# Designing a minibinder against the phosphopantetheine-binding protein from Rhodococcus: what makes the interface better?

The target here is a phosphopantetheine-binding protein from Rhodococcus, a small helical carrier protein; such proteins carry their cargo on a flexible arm attached to a conserved serine. The chemical problem is that the site is mixed. Leu37, Val40 and Val60 offer greasy surface, but acidic residues surround them: Asp35, Glu41, Asp53, Glu56 and Glu57. Ser36, Ser44 and Ser47 add small polar spots. A binder has to cover the nonpolar patches without leaving the acids and serines poorly matched.

The target sequence is: MTLSYRDIAAVVDEHFPEFSGPIDEHTTFDDLSCDSLVLVELGSILSARYAIDVAEEDMVAAHTFQGVADLVNRLRVDDVATA

The binder is a 94-residue helical minibinder. Its second and third helices face the target, while its first helix points away. In the starting model, binder Arg45 reaches Ser47 and the backbone of Val54, Phe48 covers Leu37 and Glu41, Lys65 pairs with Glu41, and Phe72 sits on Leu37.

The starting binder sequence is: SKAEKLKERIIKLAKEAKEEVKEEVLRNPGLSEKEFERIAKKLVRPLFEEVRRRASSPELAVELKKIIREAFDEMMELIKEVKSGSGGEEEEEN

Folding the sequences together gives this model.
Amino acid sequence: MTLSYRDIAAVVDEHFPEFSGPIDEHTTFDDLSCDSLVLVELGSILSARYAIDVAEEDMVAAHTFQGVADLVNRLRVDDVATA
Amino acid sequence: SKAEKLKERIIKLAKEAKEEVKEEVLRNPGLSEKEFERIAKKLVRPLFEEVRRRASSPELAVELKKIIREAFDEMMELIKEVKSGSGGEEEEEN
């Protein structure tokens, strides 16, 4: 139900095996040397998977894997609540 | 082949995205490099989605993403060249 950094890491591991490594709640995309195009693609994947609209700039502002999980959780609640 | 058709589609879409960046630079020359980069990112996002949805193998996906990345790099080089030329009025001596 509620996502954590582990859920974001699983998506990254599935779609970007070249970036797989140890990830915790404080891990940033810069720690993995993810450039902005990787974030563009990841944002598209998360948007499709969770039926939300995640922009790469929002992921940059979220900073960490846990920050992105929190962003996704917030967007999912808002989207469902308006149904 | 299906792989060849997808590659041709990605190349065509990448070319269209590069043309759109060029048009945007001409229409809005006052935008910053970061603002043009944001536009370029919005233009390439659907190309990555197309590759993700349609590429039948990881190897094909890697190849096609490289094409998209090269197109993005070309967009950024165009933006940089134009900003150094058309943005020269912004007081380089700050």

Structures and outcomes alike are computed, each verdict being a prediction drawn from a modelled interface; nothing here is measured. Each step mutates the running best, meaning the best design so far.

## 1. p.Lys18Val/p.Phe72Trp

Per the model, p.Lys18Val/p.Phe72Trp probably enhances recognition of the target, and the pair becomes the new running best. Position 72 is on helix 3, at the interface. Phe72 packs against target Leu37; Trp72 covers both Leu37 and Ser36. Binder Val44 also picks up packing on Leu37. Position 18 is on helix 1 and has no steady target contact with either residue. The larger aromatic surface of Trp may explain the gain, but the two mutations arrive together, so the credit can't be assigned for certain.

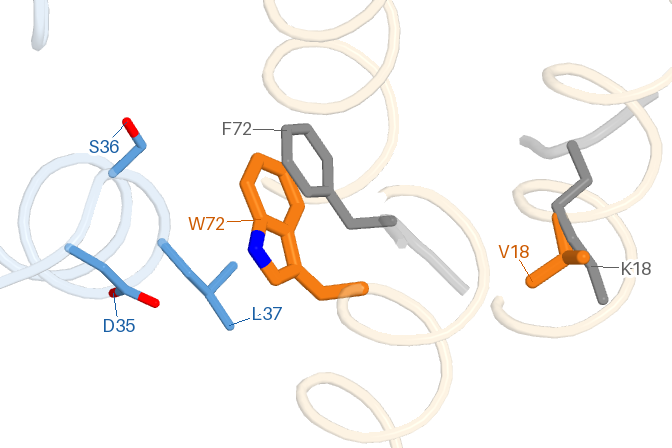
Close-up of p.Phe72Trp and p.Lys18Val near target Asp35, Ser36 and Leu37, with the old side chains gray, the new ones orange and the target's residues blue. These views use one predicted model apiece and draw its polar contacts as dashes; the discussion ignores those that don't recur across predictions.

## 2. p.Arg45Gly

The annotation for p.Arg45Gly reads: probably a worse binder. The running best keeps Arg45. This helix 2 residue packs on target Val40, and its side chain hydrogen-bonds to Ser47 and to the backbone of Val54. Gly45 has no side chain to do any of that, and only grazes Val40 and Ser44. The likely reason is simply the loss of a long, polar, charged group that several target residues were using.

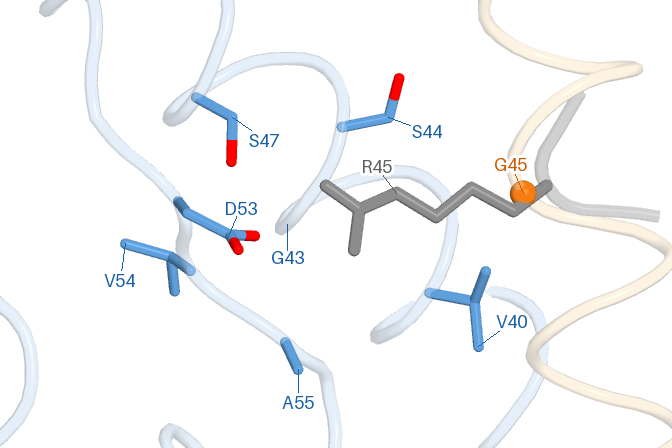
Close-up of p.Arg45Gly near target Val40, Gly43, Ser44, Ser47, Asp53, Val54 and Ala55.

## 3. p.Arg45Ser

When p.Arg45Ser is introduced into the running best, predicted binding to the target is weakened, so Arg45 stays. Ser is polar, which might seem enough for a site that offers hydrogen bonds. In the model, though, Ser45 makes only marginal contact with Val40 and Ser44, and the hydrogen bonds to Ser47 and the Val54 backbone are gone. Size is the probable problem: Ser is much shorter than Arg, so polarity alone doesn't replace it.

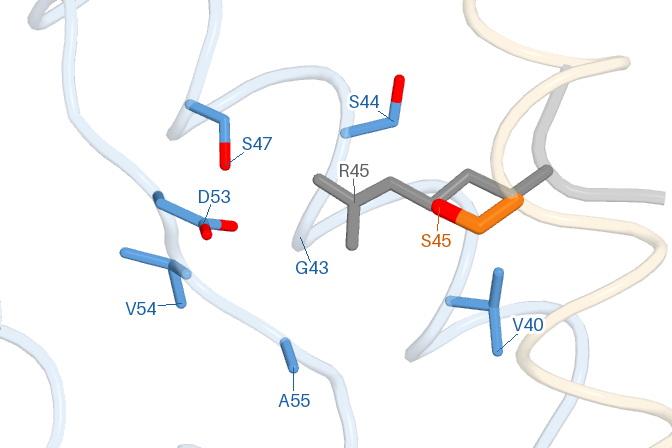
Close-up of p.Arg45Ser near target Val40, Gly43, Ser44, Ser47, Asp53, Val54 and Ala55.

## 4. p.Trp72Thr

Versus the running best, p.Trp72Thr is predicted to bind worse, and Trp72 is retained. Trp72 packs on target Ser36 and Leu37, whereas Thr72 still touches Leu37 but loses Ser36. Two neighbours lose contacts as well: binder Glu37 no longer hydrogen-bonds to Ser36, and binder Val44 no longer packs on Leu37. Thr is small and partly polar, so it probably covers too little of this nonpolar patch. This step tests position 72 alone, and it favors Trp over Thr; it doesn't settle how much Trp gained over the original Phe.

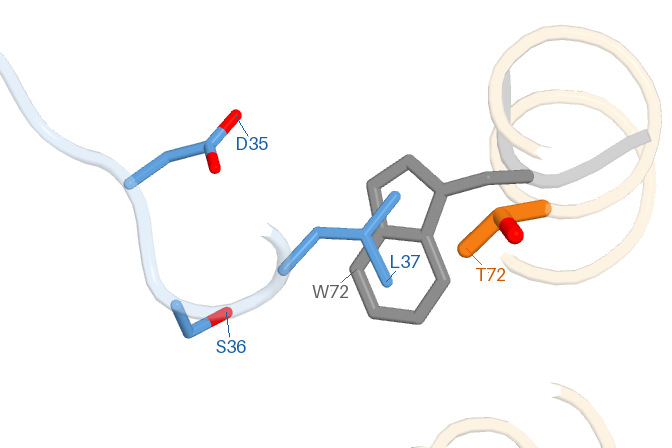
Close-up of p.Trp72Thr near target Asp35, Ser36 and Leu37.

## 5. p.Arg45Trp

Checked in silico, p.Arg45Trp looks like a binder downgrade, and Arg45 stays again. This time the replacement is large. Trp45 packs on target Gly43 and Ser44, but the packing on Val40 and the hydrogen bonds to Ser47 and the Val54 backbone disappear. Bulk without charge is probably a poor exchange here, because Trp can't reproduce the polar contacts of Arg. Taken with the Gly and Ser variants, this suggests that position 45 needs both length and polar, charged character.

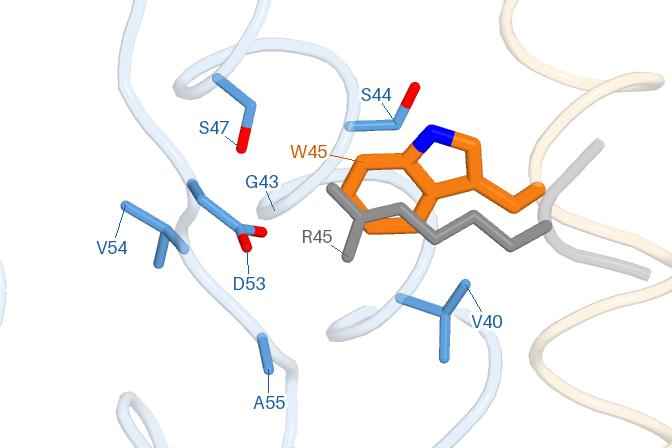
Close-up of p.Arg45Trp near target Val40, Gly43, Ser44, Ser47, Asp53, Val54 and Ala55.

## 6. p.Val44Ile

The p.Val44Ile mutant should bind the target just as the running best does, by this prediction. With nothing gained, Val44 is kept. Position 44 is on helix 2, where Val packs on target Leu37, and Ile does the same. Both side chains are branched and nonpolar, and the one extra carbon of Ile brings no new contact, which is probably why the prediction hardly moves.

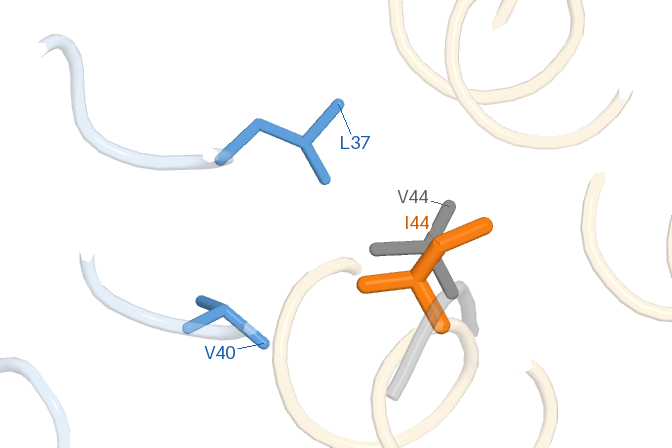
Close-up of p.Val44Ile near target Leu37 and Val40.

## 7. p.Phe48Lys

Per the model, p.Phe48Lys probably impairs recognition of the target, and by a large margin. It is not carried forward. Phe48, on helix 2, packs on target Leu37, Val40 and Glu41, so it sits at the centre of the greasy part of the site. With Lys48 the model no longer settles on a trustworthy placement of the binder, so there are no new contacts worth reading. A plausible reason is that a charged side chain is a poor substitute for an aromatic one against Leu37 and Val40, even with Glu41 nearby.

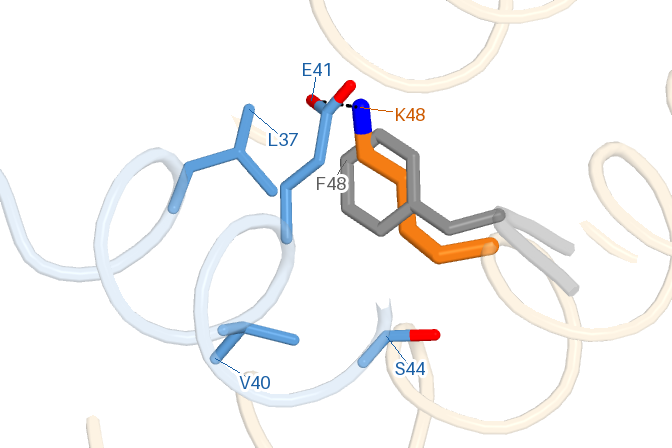
Close-up of p.Phe48Lys near target Leu37, Val40, Glu41 and Ser44.

## 8. p.Phe48Trp/p.Glu49Leu

The annotation for p.Phe48Trp/p.Glu49Leu reads: probably a much worse binder. Neither mutation is kept. Phe48 has the same three target neighbours as before, and Glu49, next to it on helix 2, makes only slight contact with target Ser44. Once more the modelled placement can't be relied on, so the contacts can't explain the drop. Trp is aromatic like Phe but larger, and it may not fit; equally, Leu49 may be at fault. The two changes come together, and no step separates them.

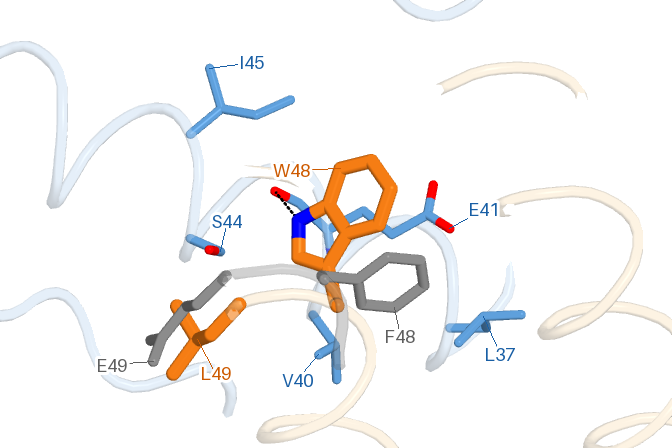
Close-up of p.Phe48Trp and p.Glu49Leu near target Leu37, Val40, Glu41, Ser44 and Ile45.

## 9. p.Lys41Met

When p.Lys41Met is introduced into the running best, predicted binding to the target is improved, and Met41 is carried forward. Lys41, on helix 2, packs on target Val40 and Glu56 and has a salt bridge with Glu56. Met41 gives up that salt bridge but packs on Ser36, Val40, Glu56 and Val60. Nearby, binder Glu37 now packs on Ser36, Val44 on Val40, and Arg45 on Glu56. The inference is that a long nonpolar side chain suits the surface around Val40 and Val60 better than a charged one, enough to outweigh the lost ion pair.

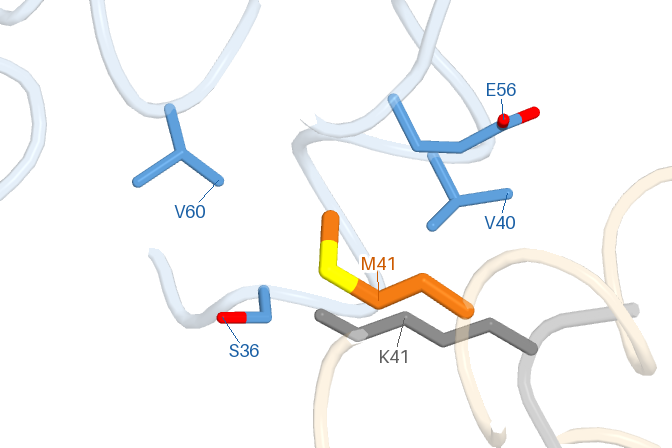
Close-up of p.Lys41Met near target Ser36, Val40, Glu56 and Val60.

## 10. p.Lys65His

Versus the running best, p.Lys65His is predicted to bind far worse, so Lys65 stays. Lys65, on helix 3, packs on target Glu41 and forms a salt bridge with it. His65 still packs on Glu41, adds Ile45 and hydrogen-bonds to Ser44, but the salt bridge is gone and the whole binder shifts. Binder Met41 moves onto Leu37 and loses Glu56 and Val60, Glu37 loses its packing on Ser36, and Arg69 now pairs with Glu41. His is mostly uncharged at neutral pH, so it is probably a weaker partner for Glu41 than Lys is.

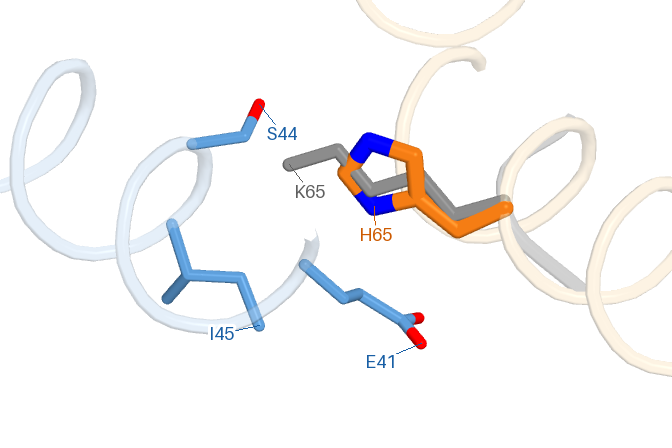
Close-up of p.Lys65His near target Glu41, Ser44 and Ile45, with the old binder laid onto the new pose.

## 11. p.Arg38Met

Checked in silico, p.Arg38Met looks like a binder upgrade, and Met38 joins the running best. Position 38 is on helix 2. In the running best, Arg38 makes only marginal contact with target Glu57, despite the opposite charges. Met38 packs on Glu56, Glu57 and Val60. As with Met41, a flexible nonpolar side chain probably makes better use of the surface near Val60 than a charged one that isn't firmly engaged.

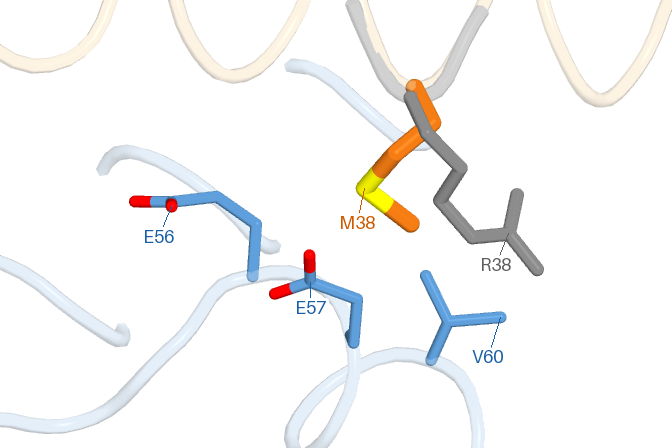
Close-up of p.Arg38Met near target Glu56, Glu57 and Val60.

## 12. p.Lys42Arg/p.Arg45Lys

The p.Lys42Arg/p.Arg45Lys mutant should bind the target less avidly than the running best, by this prediction, and both original residues stay. Both positions are on helix 2. Arg42 keeps the salt bridge that Lys42 has with target Glu57 and adds packing on Glu56. Lys45 keeps the packing on Val40, the salt bridges with Asp53 and Glu56, and the hydrogen bond to the Val54 backbone. What it loses is the hydrogen bond to Ser47 and the packing on Ser44 and Glu56. Those losses may explain the result, since Lys has fewer polar groups than Arg, but the mutations are not tested apart.

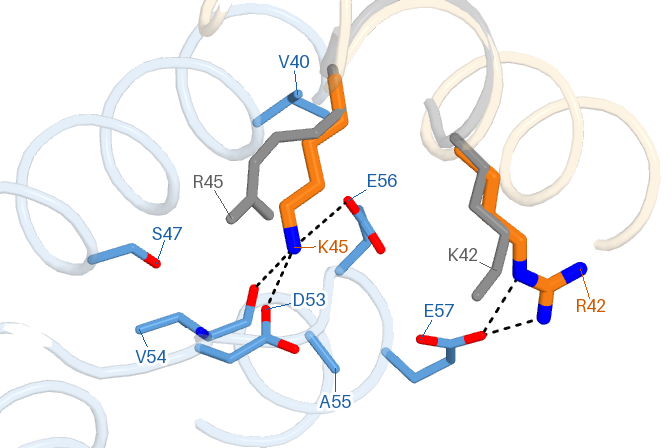
Close-up of p.Arg45Lys and p.Lys42Arg near target Val40, Ser47, Asp53, Val54, Ala55, Glu56 and Glu57.

## 13. p.Lys12Arg/p.Ser84Ala

Per the model, p.Lys12Arg/p.Ser84Ala probably leaves recognition of the target intact, and the running best is unchanged. Position 12 is on helix 1 and position 84 on helix 3. Neither has a steady target contact before or after, which fits the flat result. Lys to Arg also keeps the positive charge.

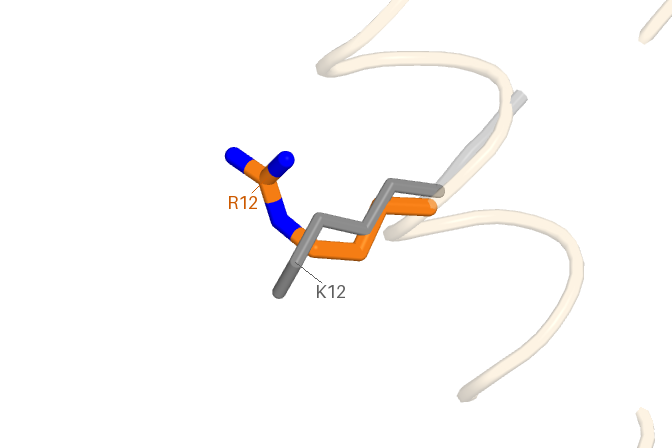
Close-up of p.Lys12Arg, where no target residue is close enough to be drawn.

## 14. p.Val21Ile

The annotation for p.Val21Ile reads: probably a neutral change. Val21 stays. It is on helix 1, and neither Val nor Ile steadily touches the target there. The swap is between two similar nonpolar side chains, so little change at the interface is to be expected.

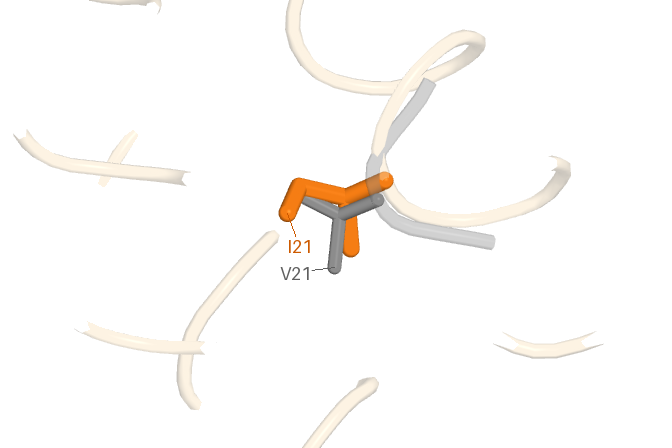
Close-up of p.Val21Ile, where no target residue is close enough to be drawn.

## 15. p.Lys65His, again

When p.Lys65His is introduced into the running best, which now carries Met38, predicted binding to the target is greatly weakened, and Lys65 is kept. His65 packs on target Glu41, Ser44 and Ile45, but the salt bridge with Glu41 is lost and the binder shifts again. Met38 loses its packing on Glu56 and Glu57, and Glu37 loses Ser36. Met41 gains Leu37, while Arg52 and Arg69 gain salt bridges with Asp53 and Glu41. Those gains evidently don't compensate in the model. The likely reason is the same as before: His is a less dependable positive charge than Lys.

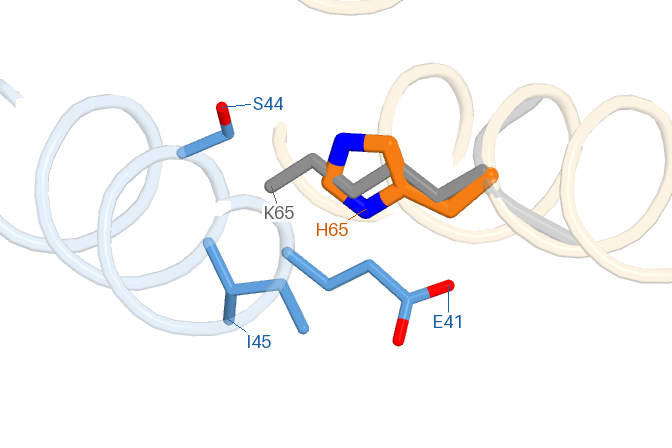
Close-up of p.Lys65His near target Glu41, Ser44 and Ile45, with the old binder laid onto the new pose.

## 16. p.Lys7Leu

Versus the running best, p.Lys7Leu is predicted to bind equally well, so Lys7 stays. Position 7 is on helix 1, with no steady target contact as Lys or as Leu. Even a change from charged to greasy makes no clear difference here, probably because the target isn't within reach.

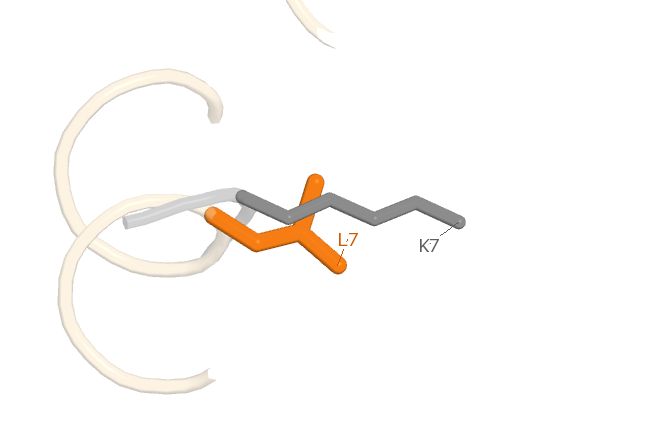
Close-up of p.Lys7Leu, where no target residue is close enough to be drawn.

## The overall best, and what this target wants

The overall best is the design from step 11, which carries p.Lys18Val/p.Phe72Trp/p.Lys41Met/p.Arg38Met. It is predicted to bind far better than the start, with a confidently modelled interface.

The final binder sequence is: SKAEKLKERIIKLAKEAVEEVKEEVLRNPGLSEKEFEMIAMKLVRPLFEEVRRRASSPELAVELKKIIREAWDEMMELIKEVKSGSGGEEEEEN

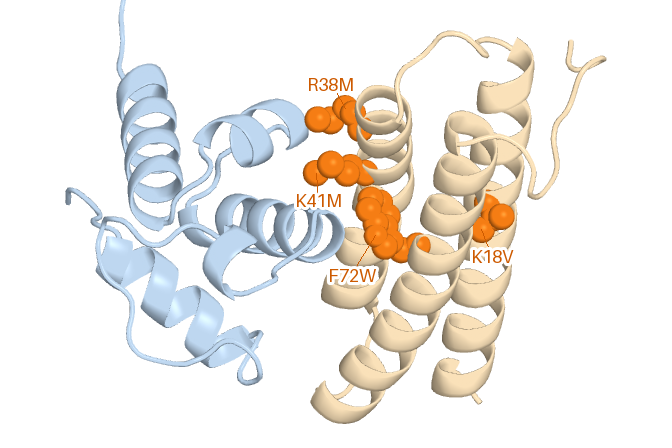
The whole final complex, with the target pale blue, the binder pale orange and the side chains that differ from the start shown as orange spheres.

The predictions favor a binder whose second helix is nonpolar where it meets Val40 and Val60 and charged where it can hold on to its polar partners. At positions 38 and 41, Met is favored over Arg and Lys, even though target acids lie close by. A nearby acid is therefore not reason enough to place a positive charge.

Position 45 is the counterexample. Arg packs on Val40, Ser44 and Glu56, pairs with Asp53 and Glu56, and hydrogen-bonds to Ser47 and the Val54 backbone. Gly, Ser and Trp are each predicted to be worse. Lys also did worse, though only alongside a change at position 42. Keep Arg there.

Position 48 wants Phe against Leu37, Val40 and Glu41. Lys is strongly disfavored, and Trp is doubtful, having been tried only together with p.Glu49Leu. Position 44 accepts Val or Ile. At position 72 a broad aromatic is favored over Leu37 and Ser36: Trp beats Thr clearly, while its edge over Phe is less certain because p.Lys18Val came with it.

On helix 3, position 65 should stay Lys to pair with Glu41, since His is predicted to be far worse in both backgrounds. Arg69, which pairs with Asp35 and packs on Leu37, looks useful in the model but was never varied. Changes at the helix 1 positions 7 and 21, and the pair at 12 and 84, leave the prediction about where it was, so effort is better spent on the residues facing the target.